# Fitting a minibinder to an aromatic patch and a strand edge

An exposed strand offers backbone hydrogen bonds, while a patch of aromatic rings offers greasy surface to bury. This site on 1,4-dihydroxy-2-naphthoyl-CoA hydrolase from Pseudomonadota has both, with charged residues nearby, so a binder must reconcile several kinds of chemistry. Every structure and binding effect described here is computed rather than measured.

The target sequence: MAFEFPQKVLFKHCDPAGIVFFPRYFEMINDCVEAFFDQGLGVPFHDLHRVSAVPTAQIKTQFPAPSRHGDHLLFQLDITKIGRSSADYSMTARCGNETRLITSATLVHVDANGRPTAWPDQIRNKLQTFRGDTS

The starting 67-residue minibinder: SLFDFDDPEAAFSFFFAYMLAYKKGLLTPEERKEFEEAEPKIQEAQREFNRKGKFTVEFVSPEFANQ

Computed backbone of the complex, before any changes:
Amino acid sequence: MAFEFPQKVLFKHCDPAGIVFFPRYFEMINDCVEAFFDQGLGVPFHDLHRVSAVPTAQIKTQFPAPSRHGDHLLFQLDITKIGRSSADYSMTARCGNETRLITSATLVHVDANGRPTAWPDQIRNKLQTFRGDTS
Amino acid sequence: SLFDFDDPEAAFSFFFAYMLAYKKGLLTPEERKEFEEAEPKIQEAQREFNRKGKFTVEFVSPEFANQ
Repeated sequence: MAFEFPQKVLFKHCDPAGIVFFPRYFEMINDCVEAFFDQGLGVPFHDLHRVSAVPTAQIKTQFPAPSRHGDHLLFQLDITKIGRSSADYSMTARCGNETRLITSATLVHVDANGRPTAWPDQIRNKLQTFRGDTS
Repeated sequence: SLFDFDDPEAAFSFFFAYMLAYKKGLLTPEERKEFEEAEPKIQEAQREFNRKGKFTVEFVSPEFANQ
């Protein structure tokens, strides 16, 4: 099941020509991941960050077409791999039927010292419900 | 300059890595100045590249590259 996250393109996301400057998409991706942990997994970042963190180990993003100020983007996040201390996800953003962003990334679950640490079983089980299986 | 690539996608990926370091306070004063001066140039380059179609940005965290 995919996690969905609506995001309107705001003035702050855009360059002077009204086109989304690509680092602002990475801020939207981070907002989607935070919402996923909060709403999808039931673990808001403000609770998670008391004892742990989920930094990004790698990310690769394609931008097939530009977005403009006022566009309504729908982000979709699917889990593609679940490791002991990591999770891979894929994410797309669409405006209507047009794909504006395609990404894959790896999150690592770390303790307060920044060391990889196992997912709690409850979180691991919830991650599995968001698997987007592709053959 | 760190941003004088013949390949615009390499420049975008490098700029993104530099921006992450900038936000974490990991840049020297000289590097911070270079990053701040590069941003409008990268914006202009992205606008020009958008006329040609899709592009890719990639980042691998140094902390996890050895794990």

Two binder helices cover the region around target Phe21, Phe22 and Pro23, and a binder strand pairs with the target backbone from Ala57 to Phe63. Each round mutates the parent sequence, meaning the best design so far.

## Round 1: F16N, F55M and Q67W

Binder Phe16 rests on target Phe22 and Phe26, Phe55 on Phe22 and Phe63, and Gln67 only grazes Pro116. Do F16N, F55M and Q67W raise, lower or preserve binding?

They lower predicted binding sharply, leaving no reliable model of the complex. Losing two rings from the aromatic patch is a plausible cause, though the mutations cannot be judged separately.

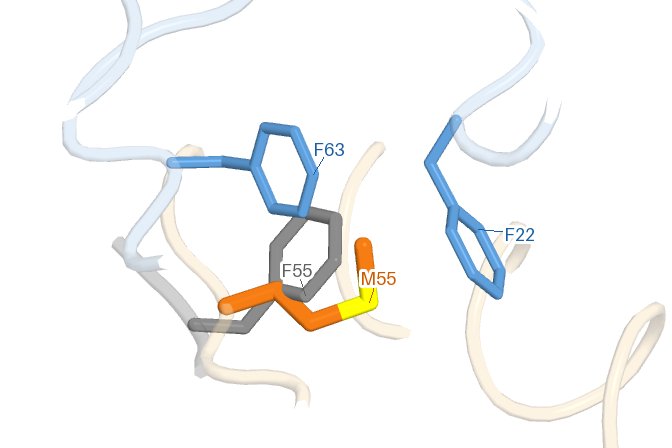
F55M beside target Phe22 and Phe63, with the old side chain gray, the new one orange and target residues blue. Throughout, dashed lines are the polar contacts of just the one model drawn; some don't hold up in repeat predictions, and the text doesn't count them.

## Round 2: E39W, Q43V and Q46V

In the binder's second helix, Glu39, Gln43 and Gln46 all touch target Phe21. Gln43 also meets Asp15, and Gln46 hydrogen-bonds to the backbone of Val20 and Phe22. With E39W, Q43V and Q46V, is the complex more or less stable?

Far less stable, by prediction, and the binder's placement becomes uncertain. Valine cannot make side-chain hydrogen bonds and suits helices poorly, either of which may contribute.

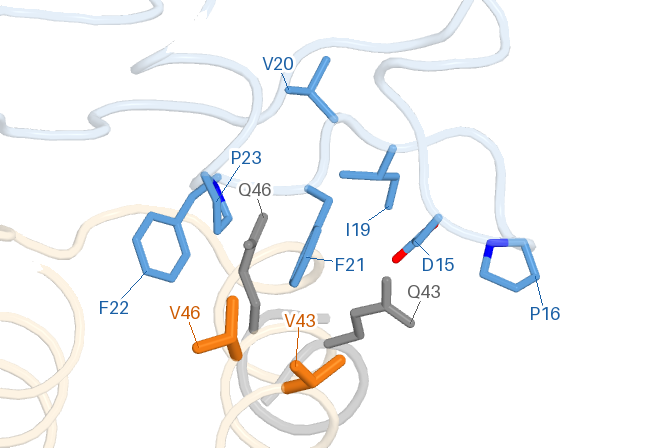
Q46V and Q43V near target Asp15, Val20, Phe21 and Phe22.

## Round 3: F12L and F55Q

Binder Phe12 and Phe55 both lean on target Phe22, and Phe55 also lies against Phe63. Does binding drop with F12L and F55Q?

Yes, predicted binding drops steeply. No dependable pose emerges, so contacts cannot explain it, but polar glutamine may be a poor neighbour for the target's rings.

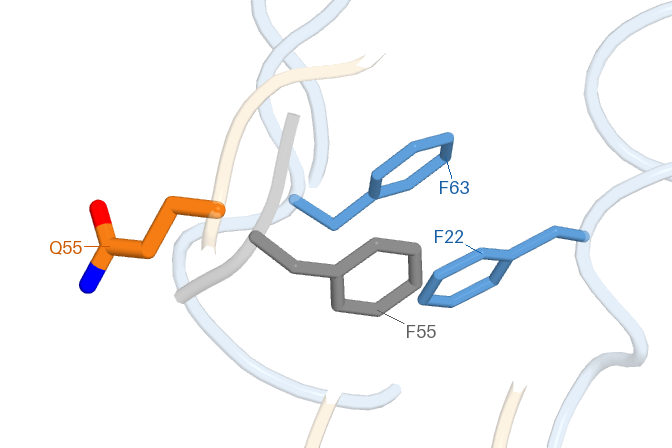
F55Q beside target Phe22 and Phe63.

## Round 4: M19F and F59Y

Binder Met19 touches target Pro23, while Phe59 meets Ile59 through both packing and a backbone hydrogen bond. How is binding affected by M19F and F59Y?

Positively, in the prediction, and both mutations enter the parent sequence. The new residues keep the same partners, and binder Lys23 no longer sits close to the similarly charged target Arg24. That relief may help, as may a ring against proline, but neither mutation is tested alone.

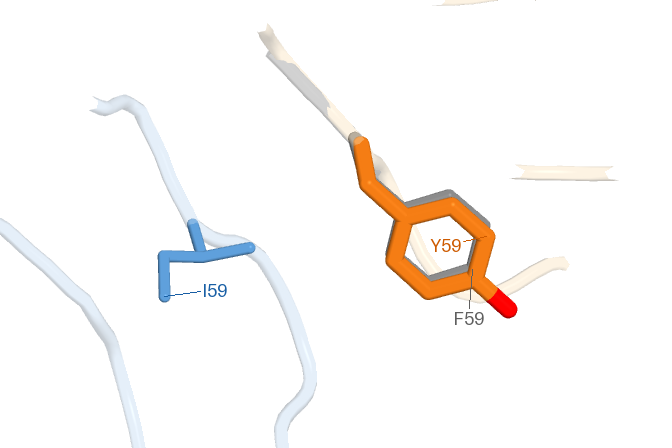
F59Y beside target Ile59.

## Round 5: F19V, V57T and Y59M

Binder Phe19 covers target Pro23, and Tyr59 covers Ile59. Binder Val57 nestles among target Phe22, Phe26 and Phe63 while pairing with the Thr61 backbone. Would F19V, V57T and Y59M make binding weaker or stronger?

Much weaker, the prediction says, with no trustworthy bound arrangement. Threonine resembles valine in shape but would bring a hydroxyl into a greasy pocket, and the two lost rings may add to the cost.

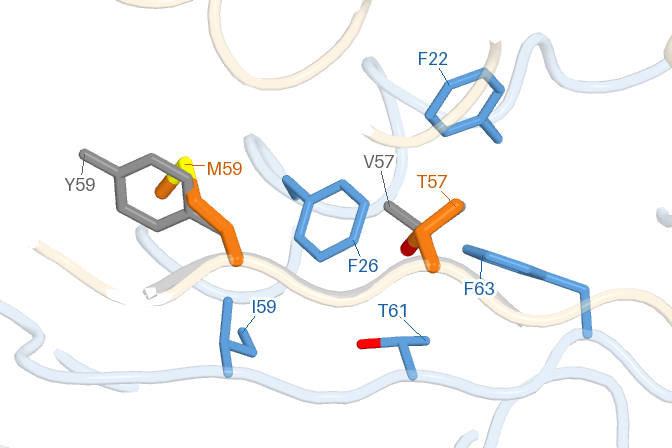
V57T and Y59M with target Phe22, Phe26, Ile59 and Phe63.

## Round 6: Q46Y

Binder Gln46 lies against target Phe21 and Phe22 and hydrogen-bonds to the Val20 and Phe22 backbone. Does Q46Y raise, lower or preserve binding?

It lowers predicted binding. Tyrosine keeps the packing and reaches target Phe63, but gives up those hydrogen bonds. Other contacts shift too, with binder Asn50 bonding to the Phe63 backbone and Phe55 leaving Phe22. Extra aromatic contact apparently cannot replace a well-placed amide.

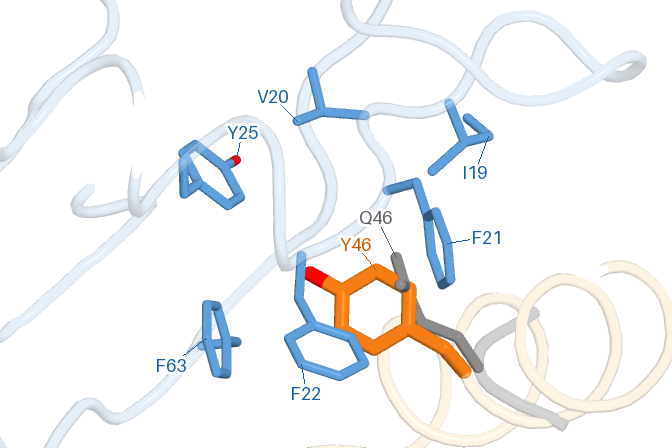
Q46Y among target Val20, Phe21, Phe22 and Phe63.

## Round 7: F16S

From the binder's first helix, Phe16 presses on target Phe22 and Phe26. If F16S goes in, is the complex more or less stable?

The modelled complex is far less stable. Serine hardly reaches either ring, and binder Lys23 moves back near target Arg24. This lone mutation suggests that position 16 needs hydrophobic bulk.

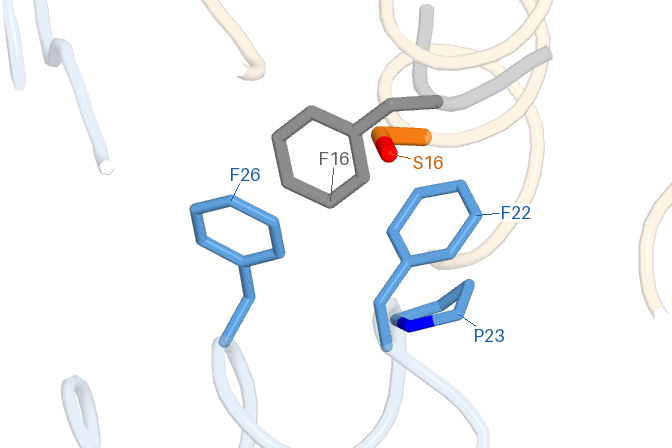
F16S facing target Phe22, Pro23 and Phe26.

## Round 8: K23V and R47S

Binder Lys23 forms a salt bridge with target Glu27, and Arg47 forms another with Asp15 while touching Ile19. Does binding drop with K23V and R47S?

Yes, it is predicted to drop. Val23 makes no lasting contact, and Ser47 only brushes Asp15. A new bridge from binder Glu39 to target Arg24 seems too little to offset the lost charge pairs.

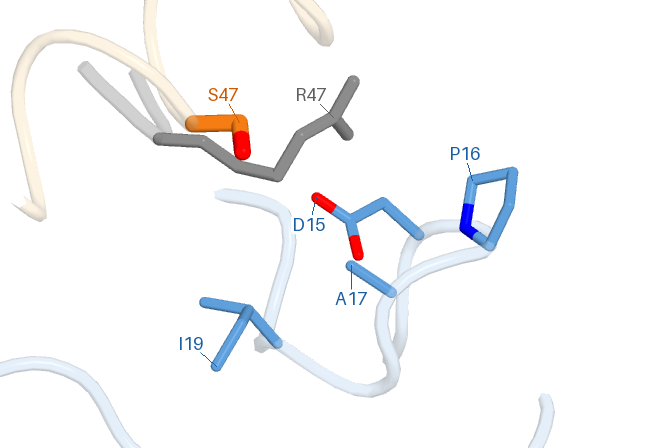
R47S near target Asp15 and Ile19.

## Round 9: E58Q

Glu58, on the binder strand, lies against target Lys60. How does E58Q affect binding?

Hardly at all, as computed, so the parent sequence keeps Glu58. Glutamine touches the same lysine, suggesting that the negative charge adds little here.

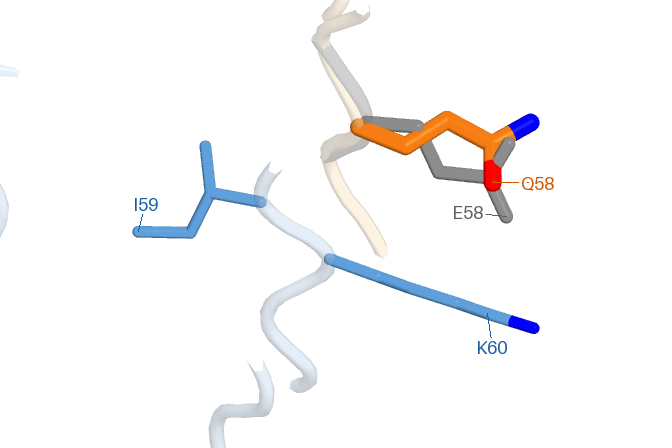
E58Q beside target Ile59 and Lys60.

## Round 10: F12Y, V57N and V60Y

Binder Phe12 contacts target Phe22, Val57 sits in the aromatic pocket, and Val60 skims Ala57 and Gln58. Would the F12Y, V57N and V60Y variant bind more weakly or more strongly?

Far more weakly, by prediction, and the binder finds no convincing position. Burying polar asparagine at 57 is a likely liability, as with threonine, though both arrive with other mutations.

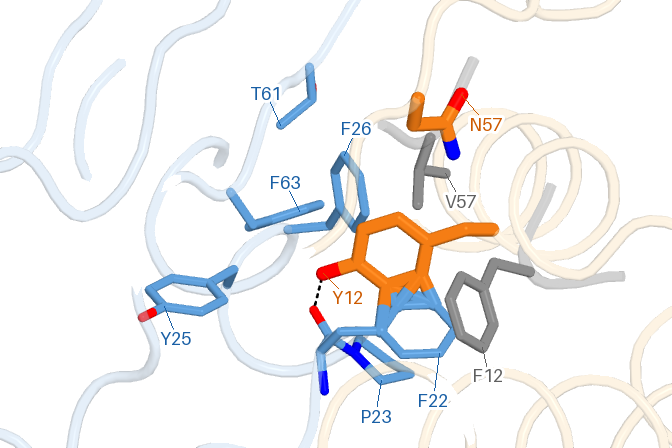
V57N and F12Y with target Phe22, Phe26, Thr61 and Phe63.

## Round 11: N50W, K54M and Y59V

Binder Asn50 touches target Pro66, Lys54 touches Pro64, and Tyr59 rests on Ile59. Do N50W, K54M and Y59V raise, lower or preserve binding?

They lower computed binding. Trp50 and Met54 spread over more of the target between Gln62 and Pro66, while Val59 keeps its backbone bond but loses the packing against Ile59. That loss may outweigh the added surface.

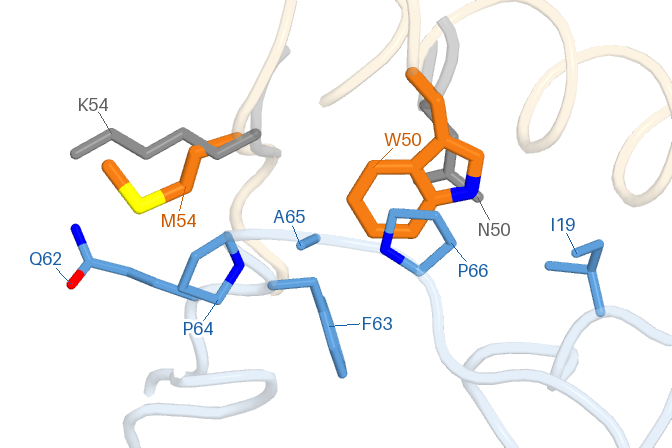
N50W and K54M along target Gln62 to Pro66.

## Round 12: F15I and R47F

Binder Phe15 spans target Phe21 and Pro23, and Arg47 pairs with Asp15 and touches Ile19. With F15I and R47F, is the complex more or less stable?

Much less stable in the prediction, with no credible pose to inspect. Phenylalanine cannot make the salt bridge, and isoleucine may cover less than the ring it replaces.

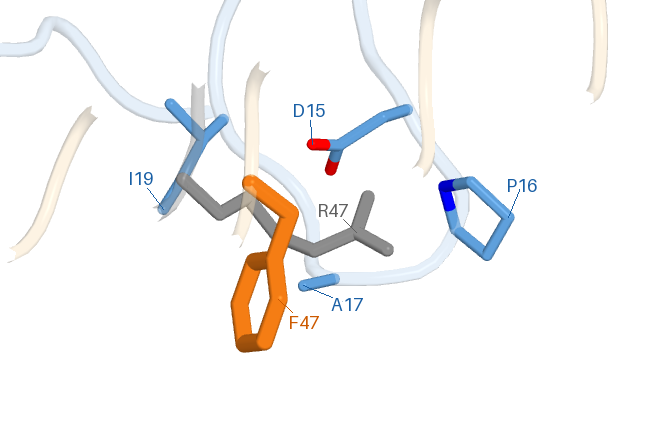
R47F near target Asp15 and Ile19.

## Round 13: F15Y

F15Y adds a hydroxyl to the binder ring that lies over target Phe21 and Pro23. Does binding drop?

No, predicted binding climbs, and Tyr15 joins the parent sequence. It keeps both partners and adds target Phe22, while binder Phe19 now reaches Glu27. The slightly longer side chain probably fits the patch more fully.

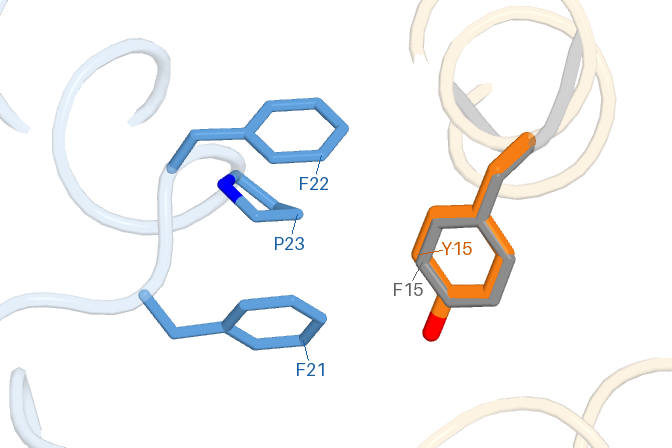
F15Y against target Phe21, Phe22 and Pro23.

## Round 14: F12L, F16L and F49L

Binder Phe12 meets target Phe22, Phe16 meets Phe22 and Phe26, and Phe49 has no consistent target partner. How is binding affected by F12L, F16L and F49L?

Predicted binding improves, and all three are carried forward. Leu12 and Leu16 retain the old partners, and Leu49 stays off the interface. The contacts do not explain the gain, since some disappear, including a salt bridge from binder Glu58 to target Lys60. The tolerance of F12L here points toward F55Q as the trouble in round 3, although the backgrounds differ.

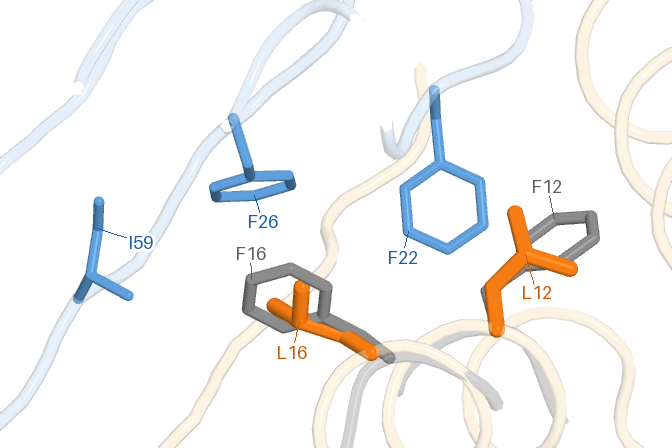
F16L and F12L with target Phe22, Phe26 and Ile59.

## Round 15: N50E and F55Y

Binder Asn50 sits against target Pro66, while Phe55 touches Phe63 and bonds to its backbone. Would N50E and F55Y weaken or strengthen binding?

Probably neither: the prediction is roughly equal, and the parent sequence stays. Tyr55 preserves both interactions, while Glu50 only grazes target Ile19 and Pro66. Either ring seems to serve at 55.

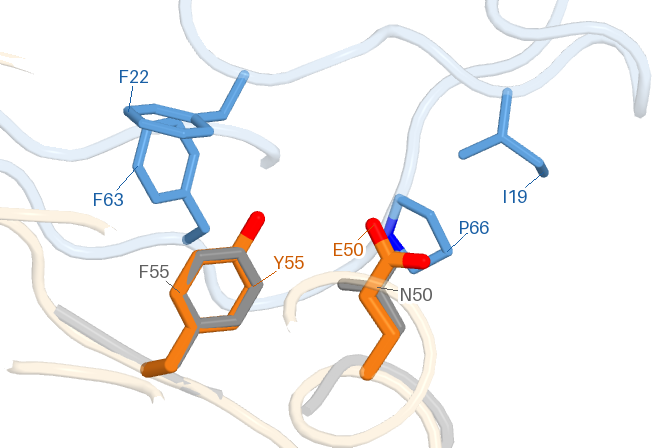
F55Y and N50E near target Ile19, Phe22, Phe63 and Pro66.

## Round 16: L16P, K23Y and F64W

Binder Leu16 contacts target Phe22 and Phe26, Lys23 pairs with Glu27, and Phe64 rests on Pro55, Ala57 and Val108. Do L16P, K23Y and F64W raise, lower or preserve binding?

They lower predicted binding greatly. Binder Pro16 still touches both rings, but Tyr23 trades the salt bridge for a hydrogen bond, and Trp64 leaves the old partners for target Phe26. Proline may also distort the first helix, so the blame could be shared.

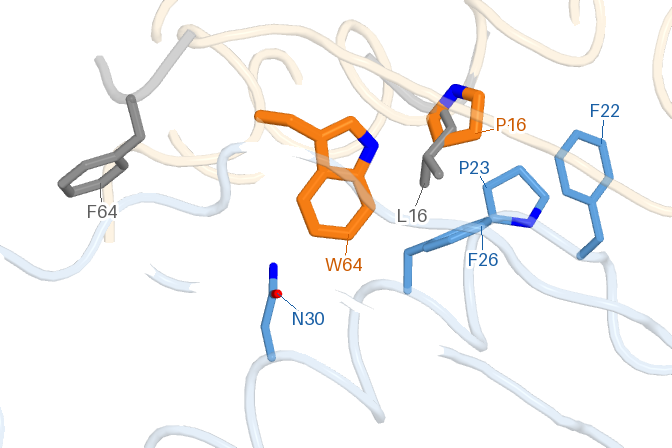
F64W and L16P near target Phe22, Phe26 and Asn30, with the old binder laid onto the new pose.

## Round 17: L16V and Y59Q

Binder Leu16 lies on target Phe22 and Phe26, and Tyr59 on Ile59. If L16V and Y59Q go in, is the complex more or less stable?

Far less stable, as modelled. Val16 keeps both partners and adds Pro23, but Gln59 retains only its backbone bond. Binder Ser61 and Phe64 lose some packing, and Lys23 again nears target Arg24. A looser strand end and valine's poor fit to helices could both matter.

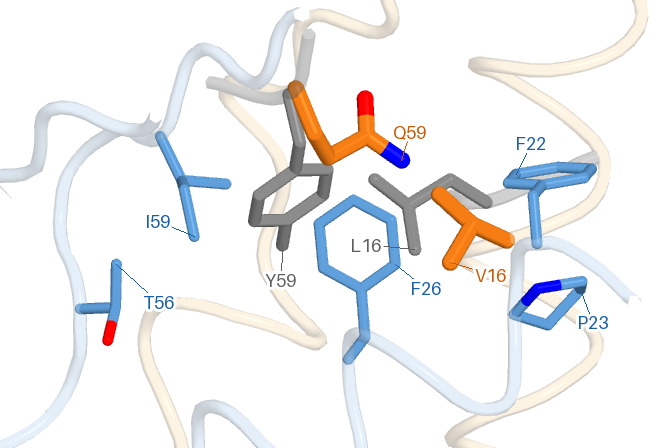
L16V and Y59Q with target Phe22, Pro23, Phe26 and Ile59.

## The best design and what the target favors

The best design is the round 14 variant, which carries F12L, F15Y, F16L, M19F, F49L and F59Y. Its interface is confidently modelled, and it is predicted to bind far better than the start.

Its sequence: SLFDFDDPEAALSFYLAYFLAYKKGLLTPEERKEFEEAEPKIQEAQRELNRKGKFTVEYVSPEFANQ

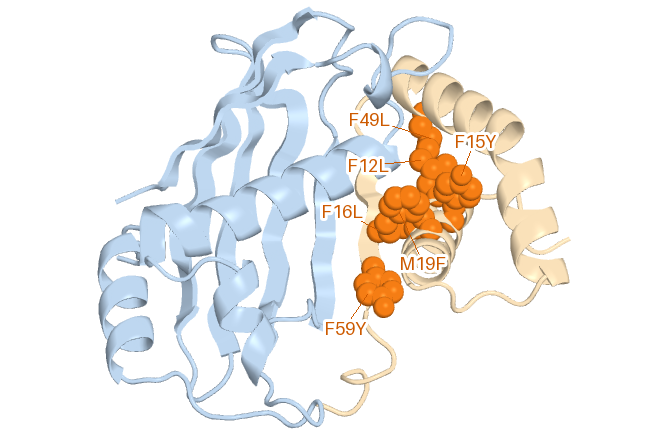
The whole final complex, with the target pale blue, the binder pale orange and side chains that differ from the start as orange spheres.

The predictions favor hydrophobic cover over target Phe21, Phe22, Pro23 and Phe26, supplied by binder Leu12, Tyr15, Leu16 and Phe19. Single mutations support tyrosine at 15 and argue against a small polar residue at 16, while the other preferences in this helix rest on combined changes.

Along the target strand, they favor backbone pairing reinforced by side chains: an aromatic ring at binder position 55, valine at 57, tyrosine at 59 and phenylalanine at 64. Among polar residues, they favor binder Gln46 for its bonds to the target backbone, with Lys23 and Arg47 opposite target Glu27 and Asp15. Binder position 58 accepts glutamate or glutamine.

They disfavor replacing nonpolar side chains in the aromatic pocket with small polar ones, putting proline in the first helix, and trading well-placed hydrogen bonds or salt bridges for bulk.